Designing a nanobody against an acyltransferase catalytic domain

A methionine on a target helix lies amid a patch of leucine, valine and isoleucine side chains, with a few charged residues nearby. This site belongs to a 2-oxoacid dehydrogenase acyltransferase catalytic domain-containing protein from Rhabditida. All structures and outcomes here are computed, with no measured affinities behind them.

Target sequence: MLKEDKMIPISSYARTMVTSMTESLKIPRFGFCDEVNFDRIMTMRVELKKFEVTHSVRMSFMPIIIKAVSLALKKFPKLNAVMDKNVENVICKASHNISIAMDTPEGLVVPNIKHCEQLTLWEIAAELNRLQEAGSKMQIDPEDLKDGTFTLSNVGMIGGTYLVPVIMPPQLAIGAIGQISKLPRFDRQGNVCAASVVKFSWAADHRVIDGATVARFSNQVKRYLENPSNMIADLR

Starting nanobody: QVQLQESGGGLVQAGGSLRLSCVASGRTFSNSLMVWFRQAPGKERKFVAAILLTGTLYAESVKGRFTISRDNAKNTVHLQMNSLKPEDTAVYYCHSVILAYLIEYWGKGTQVTVSS

Predicted structure:
């Protein structure tokens, strides 16, 4: 308990973040939100968890989501892009370096998993686990922080349905993943059933990304996550 | 879920002062970036001031006149507005970015009117 006000200096990373986020708030954003049925992902994760010891890796939902996003980004390359310094060109990136927002004792860190387009689910999970451990120890390698191309934020631990994510410059897009909720929904036969539902919230730089592109990307991610056999069909 | 509630607006004569407050309710995070914006009728929202921990940033139009401060124990951010001018007339919005998740929230706004 503080008895009086204290001045605590911002860390060098936090000072950089204040500047970066204040500039990001000037970006006009297009937001798009949709729900995704996670029933099949829930089953898939239960099956994958049986092999965690074999791979020495924890399998959360995030590696599956990251891979689905990476597969969708192949079809929507403008969303896997960065703005150049002069705001004159969009640079579509060949590599899918998917940034994951992480809370640390010293503030936000946004490390990325390199080349998600080339990684298996287990390799993505391994990289995610490594970055999470490094973040908890405040030992993130500077190489893990640079060259991100798209950001995901898992808000599930704090809850929420509709979210307004903030773009991480110079990236053009970000997705926020809400809490999994058990909700009544109609099945194909018209019967009410319990469904595992996750709300996804996307934001993109509307100066260069139109709303239809974001909507089609969201629909593609939804198709992958609701029917994961489509992901298998599109693997290389 | 975070909710932001502004207060302290009102009518004041030019040269006067007002103190705005913004209270965050619900789930809050100590490392939130807190921002004041303002919007004059028919104009776009404009940045006024921001605070993260003790670090601050101000728009040029308000430097030296406005002071942003934060009381983390009460989840409250303040904007002390001195030497008010008629061009400061606007709806003032509290804005939060929860940095751990890159999620933003907006308050409903409070009207400040500065008469000449």
């Amino acid at each position: 308990m503080l008895k009086e006000d204290k001045m605590i200096p911002i860390s060098s990373y936090a000072r950089t973040m204040v500047t970066s986020m204040t500039e990001s708030l000037k970006i006009p954003r297009f937001g798009f939100c949709d729900e995704v049925n996670f029933d099949r992902i829930m089953t898939m994760r239960v099956e994958l968890k049986k092999f965690e010891v074999t791979h020495s890796v924890r399998m959360s939902f995030m590696p599956i989501i990251i891979k689905a996003v990476s597969l969708a980004l192949k079809k929507f390359p403008k969303l896997n892009a960065v703005m150049d310094k002069n705001v004159e060109n969009v640079i579509c990136k060949a590599s899918h370096n998917i940034s994951i927002a992480m809370d640390t004792p010293e503030g936000l860190v946004v490390p990325n998993i390199k080349h998600c387009e080339q990684l298996t689910l287990w390799e993505i999970a391994a990289e995610l686990n490594r970055l999470q451990e490094a973040g908890s120890k405040m030992q993130i390698d500077p190489e893990d922080l640079k060259d991100g191309t798209f950001t995901l934020s898992n808000v599930g631990m704090i809850g929420g349905t509709y979210l307004v994510p903030v773009i991480m410059p110079p990236q053009l897009a970000i997705g926020a993943i809400g809490q999994i909720s058990k909700l009544p929904r109609f099945d194909r036969q018209g019967n009410v059933c319990a469904a595992s539902v996750v709300k996804f919230s996307w934001a993109a730089d509307h100066r260069v990304i139109d709303g239809a592109t974001v909507a089609r990307f969201s629909n593609q991610v939804k198709r992958y996550l609701e029917n994961p056999s489509n992901m298998i069909a599109d693997l290389r | 879920q975070v909710q932001l509630q502004e207060s302290g607006g009102g009518l004041v004569q030019a040269g006067g002062s007002l103190r705005l407050s913004c209270v965050a309710s619900g789930r809050t995070f100590s490392n939130s970036l807190m921002v004041w914006f303002r919007q004059a009728p028919g104009k776009e929202r404009k940045f006024v001031a921001a605070i993260l921990l003790t670090g601050t940033l101000y728009a040029e139009s308000v430097k030296g006149r406005f002071t942003i401060s934060r009381d983390n124990a009460k989840n409250t951010v303040h904007l002390q507005m001195n030497s008010l001018k008629p061009e400061d007339t606007a709806v003032y919005y509290c804005h939060s970015v929860i940095l751990a998740y890159l999620i933003e929230y907006w308050g409903k706004g409070t009207q400040v009117t500065v008469s000449s």

Numbering runs sequentially along each chain, not by an antibody scheme, and residues are the nanobody's unless marked as the target's. Of the three binding loops, CDR3 supplies most of the interface, including backbone hydrogen bonds to target S153, V164 and V166. Each round modifies the current lead, initially this starting design.

Problem: What do the CDR3 substitutions L99P/Y101F do?

Solution: Predicted affinity falls, so both are dropped. L99 rests against target M17 and M21, and Y101 against target N154, V155 and I158. The variant cannot be placed reliably, leaving its contacts unknown. Proline may distort the loop, but its effect is not isolated.

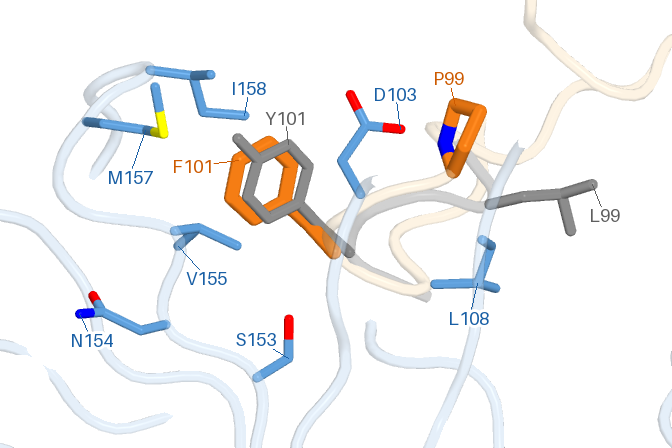
L99P/Y101F near target L108, V155 and I158, with old side chains gray, new ones orange and target residues blue. Throughout, dashed lines are the polar contacts of just the one model drawn; the text counts only contacts that most of the models share.

Problem: How does A100V/L102V/E104Y/Y105F, all in CDR3, fare?

Solution: It is computed to be unfavorable and is discarded. In the current lead, A100 meets target D103, L102 nestles among target M21, A101, L108 and I174, E104 forms a salt bridge with target R29, and Y105 grazes target L163. No dependable structure emerges, though valine may be too short to replace L102.

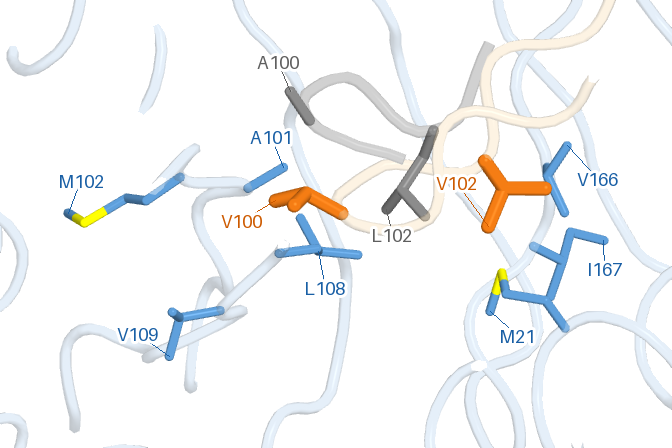
A100V/L102V, overlaid on the earlier pose, near target M21, A101 and L108.

Problem: What follows from N31T/L52W/Y101V/E104L, spread over all three loops?

Solution: Computed binding goes down, and the start is retained. N31 has no stable partner, but L52 in CDR2 lies against target A14, where tryptophan might be too bulky. Valine also removes the ring at 101, and leucine the charge at 104. With the variant's placement uncertain, the cause stays open.

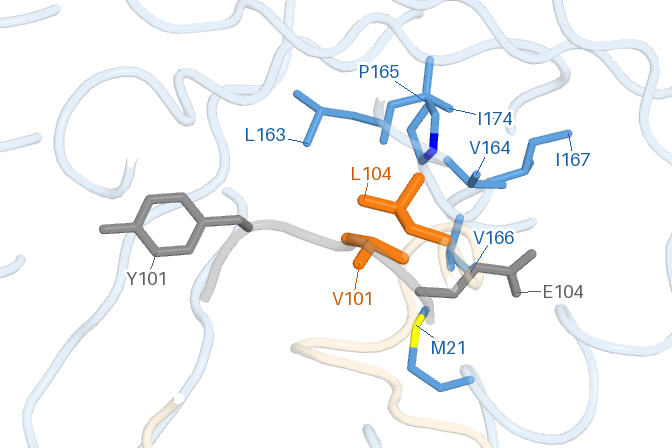
Y101V/E104L, overlaid on the earlier pose, near target L163, V164 and V166.

Problem: What happens with T54R/L57R/A100R/E104Q in CDR2 and CDR3?

Solution: Predicted affinity is lower, and nothing is kept. T54 and L57 only brush target I10 and T22, respectively. Arginine at 100 could in principle pair with target D103, but it may not fit where alanine does. The modelled complex is too uncertain to tell.

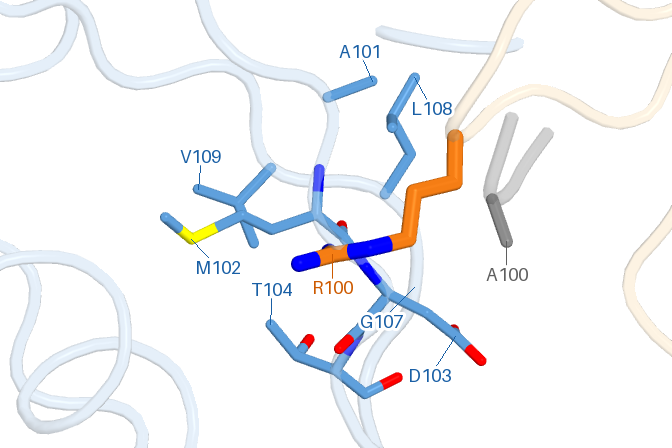
A100R, overlaid on the earlier pose, near target M102, D103 and L108.

Problem: How does the CDR3 pair V97I/I103L compare with the current lead?

Solution: Computed binding goes down, so the pair is set aside. V97 contacts target L25 and V166, while I103 contacts target V155, L163 and P165. Both replacements are hydrophobic, yet no clear binding arrangement results, suggesting that shape matters at one or both positions.

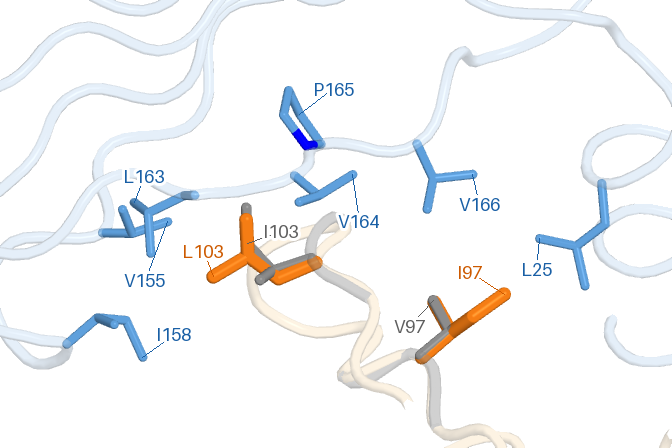
V97I/I103L near target L25, V155, L163 and V166.

Problem: What does N31K/L99P/A100R/E104Q do in CDR1 and CDR3?

Solution: Predicted affinity falls, and the start remains the current lead. The set alters side chains facing target M17, M21, D103 and R29, along with the unengaged N31. Its new contacts cannot be trusted, and although three substitutions recur from earlier rounds, none is tested alone.

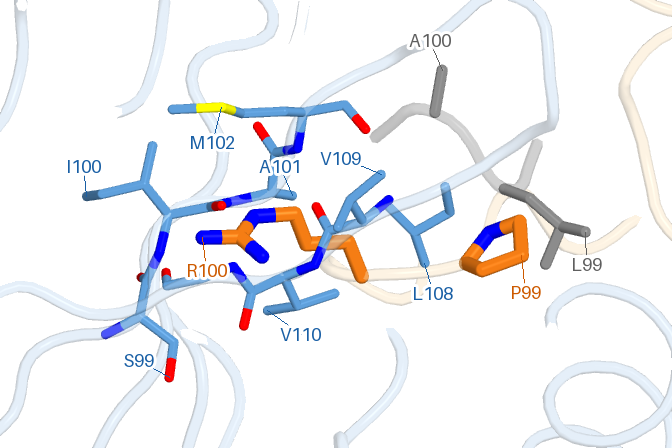
L99P/A100R, overlaid on the earlier pose, near target A101, L108 and V110.

Problem: What comes of T54R/E104S, in CDR2 and CDR3?

Solution: Predicted affinity rises, making this the current lead. S104 trades the salt bridge with target R29 for a hydrogen bond, keeps its backbone pairing with target V164 and adds a hydrogen bond to that residue's backbone. Position 54 loses its faint touch on target I10, and I103 loses contact with target P165. Serine may help secure the loop, though R54 could also contribute.

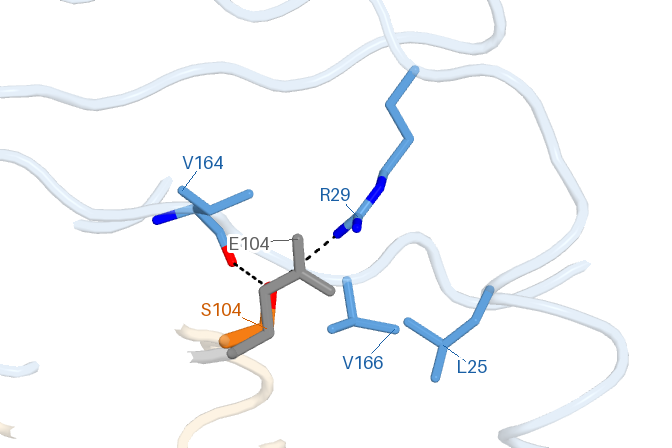
E104S near target R29, V164 and V166.

Problem: How does T28Y/N31K/L57R/Y101F, spanning all three loops, fare?

Solution: Computed binding goes up, and all four are carried forward. In CDR2, L57 by now lies against target V18 and T22, whereas R57 meets target T19 and T22 and forms a salt bridge with target E23. F101 keeps tyrosine's contacts except with target N154. In CDR1, Y28 grazes target I158, R27 lets go of it, and K31 finds no steady partner. The salt bridge is a plausible but unproven source of the gain.

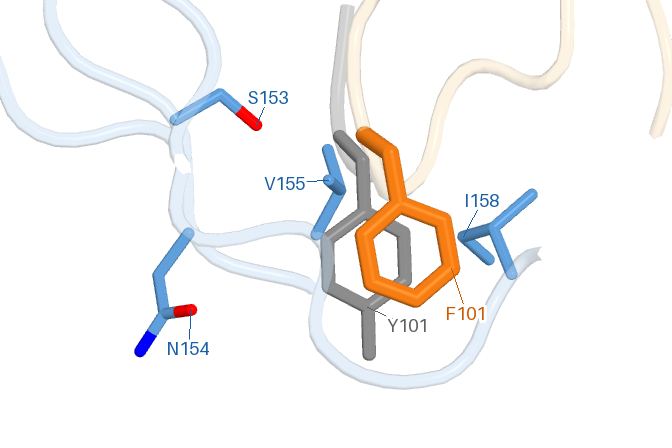
Y101F near target S153, N154, V155 and I158.

Problem: What is the effect of V35F/V97T, in CDR1 and CDR3?

Solution: Predicted affinity falls sharply, and both are rejected. V35 hardly reaches target L25, while F35 presses on target M21, T22 and L25. However, the more polar T97 only skims valine's partners, target L25 and V166. L53 also loses target A14, and S104 its bond to target R29. The added bulk may shift the nanobody, or threonine may suit this nonpolar spot poorly.

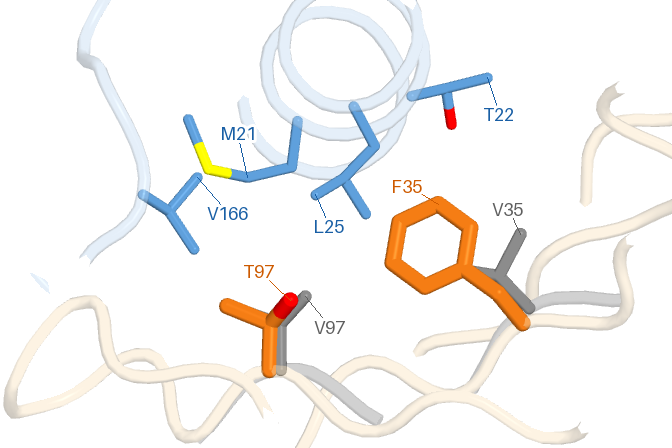
V35F/V97T near target M21, T22, L25 and V166.

Problem: What about V35W/F101Y, in the same two loops?

Solution: It is computed to be strongly unfavorable, so the current lead stands. No reliable complex is available to inspect. Tyrosine at 101 fits against target V155 and I158 in earlier designs, so suspicion falls on crowding by W35 near target L25.

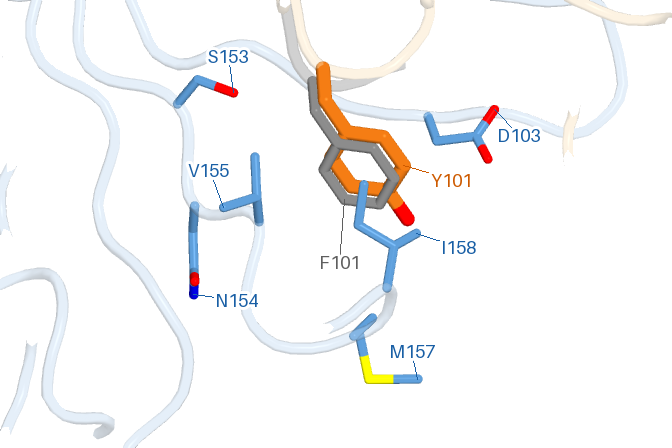
F101Y near target N154, V155 and I158.

Problem: What does R57N/L99T/F101I/L102E do in CDR2 and CDR3?

Solution: Computed binding goes down steeply, and the set is dropped. It removes the charge paired with target E23, shortens the side chain on target M17 and M21, and takes away the ring beside target I158. The new geometry is unresolved, but burying glutamate among target L108, M168 and I174 would probably be costly.

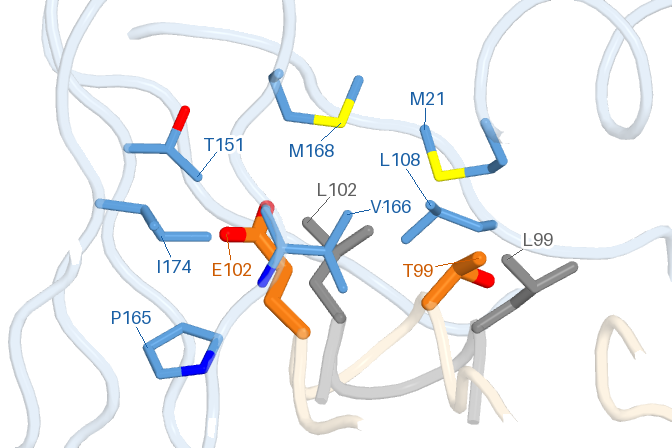
L99T/L102E, overlaid on the earlier pose, near target M21, L108, M168 and I174.

Problem: How does L53F/G55S/H95R/L99H, also in CDR2 and CDR3, compare?

Solution: Predicted affinity is much lower, and none is kept. Beforehand, L53 contacts target I10 and A14, G55 brushes target A14 and V18, and H95 rests on target L25. The variant has no trustworthy placement. A charge beside that leucine, or polar H99 against target M17 and M21, may be to blame.

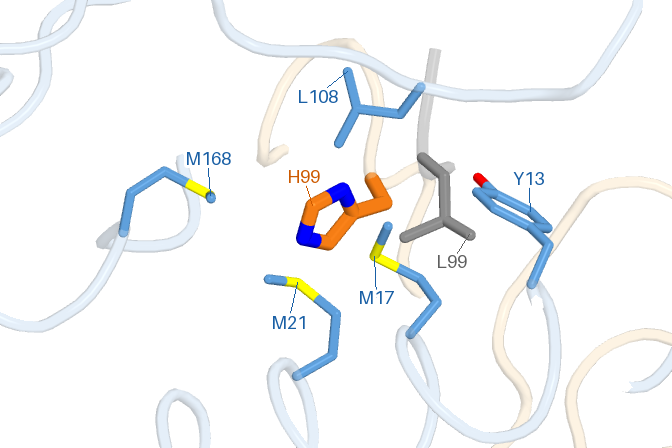
L99H, overlaid on the earlier pose, near target Y13, M17 and M21.

Problem: What follows from A50V/L102I, in CDR2 and CDR3?

Solution: The pair is computed to be unfavorable and is left behind. Either residue at 50 only grazes target V18 and T22. I102 keeps the backbone bond and gains packing with target V110 and V166, but loses target M21. Elsewhere, L99 gains target L108 and S104 loses its bond to target R29. Leucine's branching may fit better, though these mixed changes do not settle it.

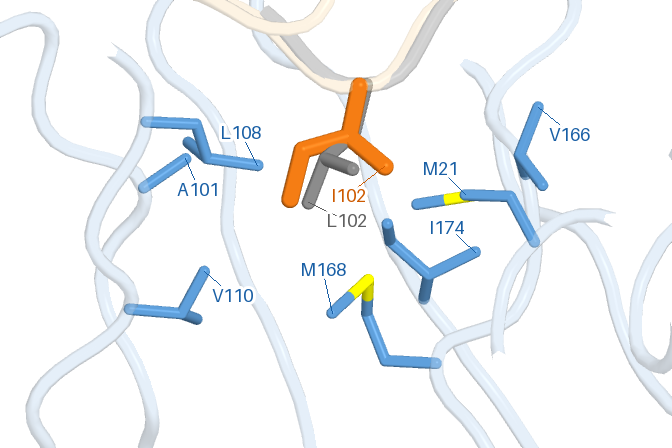
L102I near target M21, L108, V110 and V166.

Problem: What happens with L33M/I103V, in CDR1 and CDR3?

Solution: Predicted affinity falls a long way, leaving the current lead in place. Position 33 still meets target V18 and M21, and position 103 still meets target V155 and L163. The contacts do not explain the loss.

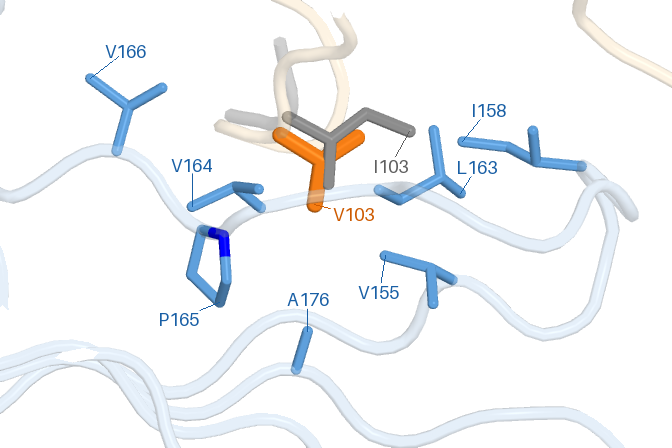
I103V near target V155, L163 and P165.

Problem: What is the effect of L53Q/G55A in CDR2?

Solution: Computed binding goes up greatly, and this becomes the current lead. Q53 gives up target I10 but keeps target A14, which A55 now packs against where glycine only brushes it. R57 gains hydrogen bonds to target T22 and the backbone of target T19, while its packing shifts from target T22 to E23. Alanine may steady the loop against the helix, but neither substitution is tested separately.

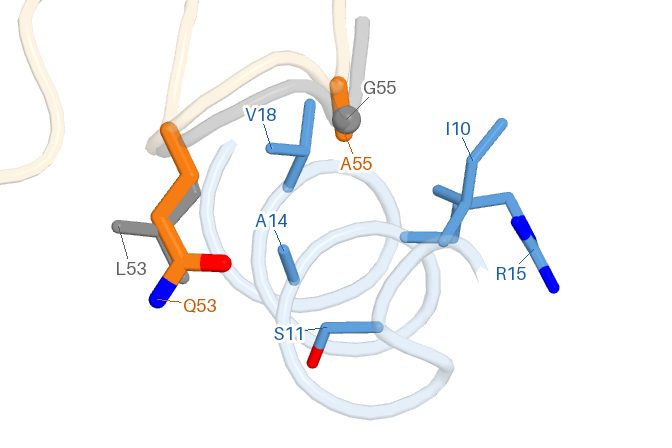
L53Q/G55A near target I10, A14 and V18.

The best design overall carries T28Y/N31K/L53Q/T54R/G55A/L57R/Y101F/E104S. Its predicted affinity is far higher than the start's, and its interface is modelled with confidence.

Final sequence: QVQLQESGGGLVQAGGSLRLSCVASGRYFSKSLMVWFRQAPGKERKFVAAILQRATRYAESVKGRFTISRDNAKNTVHLQMNSLKPEDTAVYYCHSVILAFLISYWGKGTQVTVSS

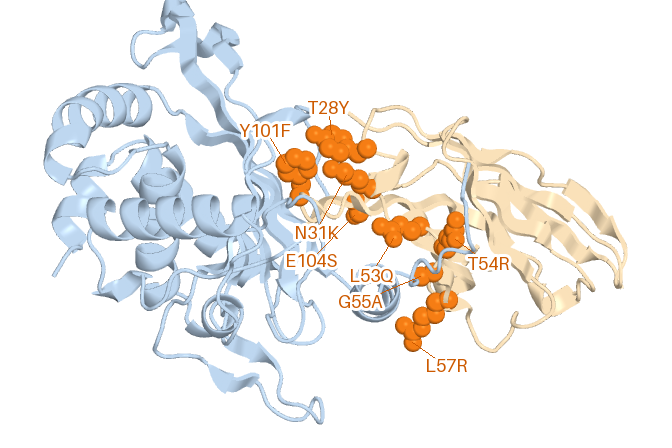
The final complex, with the target pale blue, the nanobody pale orange and side chains that differ from the start as orange spheres.

The predictions favor a hydrophobic CDR3 core: V97 against target L25 and V166, L99 against target M17 and M21, an aromatic ring at 101 beside target V155 and I158, L102 among target L108, M168 and I174, and I103 against target V155 and L163. Backbone hydrogen bonds anchor this loop, with a small polar serine at 104 bonding to target V164.

Along the target's helix, they favor nonpolar support from L33, L52 and framework F37 and F47, the Q53 and A55 pair at target A14, and arginine at 57 reaching target E23. In the final model, Y28 also rests on target I158 and K31 pairs with target D103.

They disfavor designs with large aromatics at 35, proline or polar residues at 99, bulkier residues at 100 or a charge at 102, although each is seen only in combination. Even conservative substitutions at 97, 102 and 103 accompany lower predicted affinity, so the shapes of these side chains appear worth preserving along with their hydrophobicity.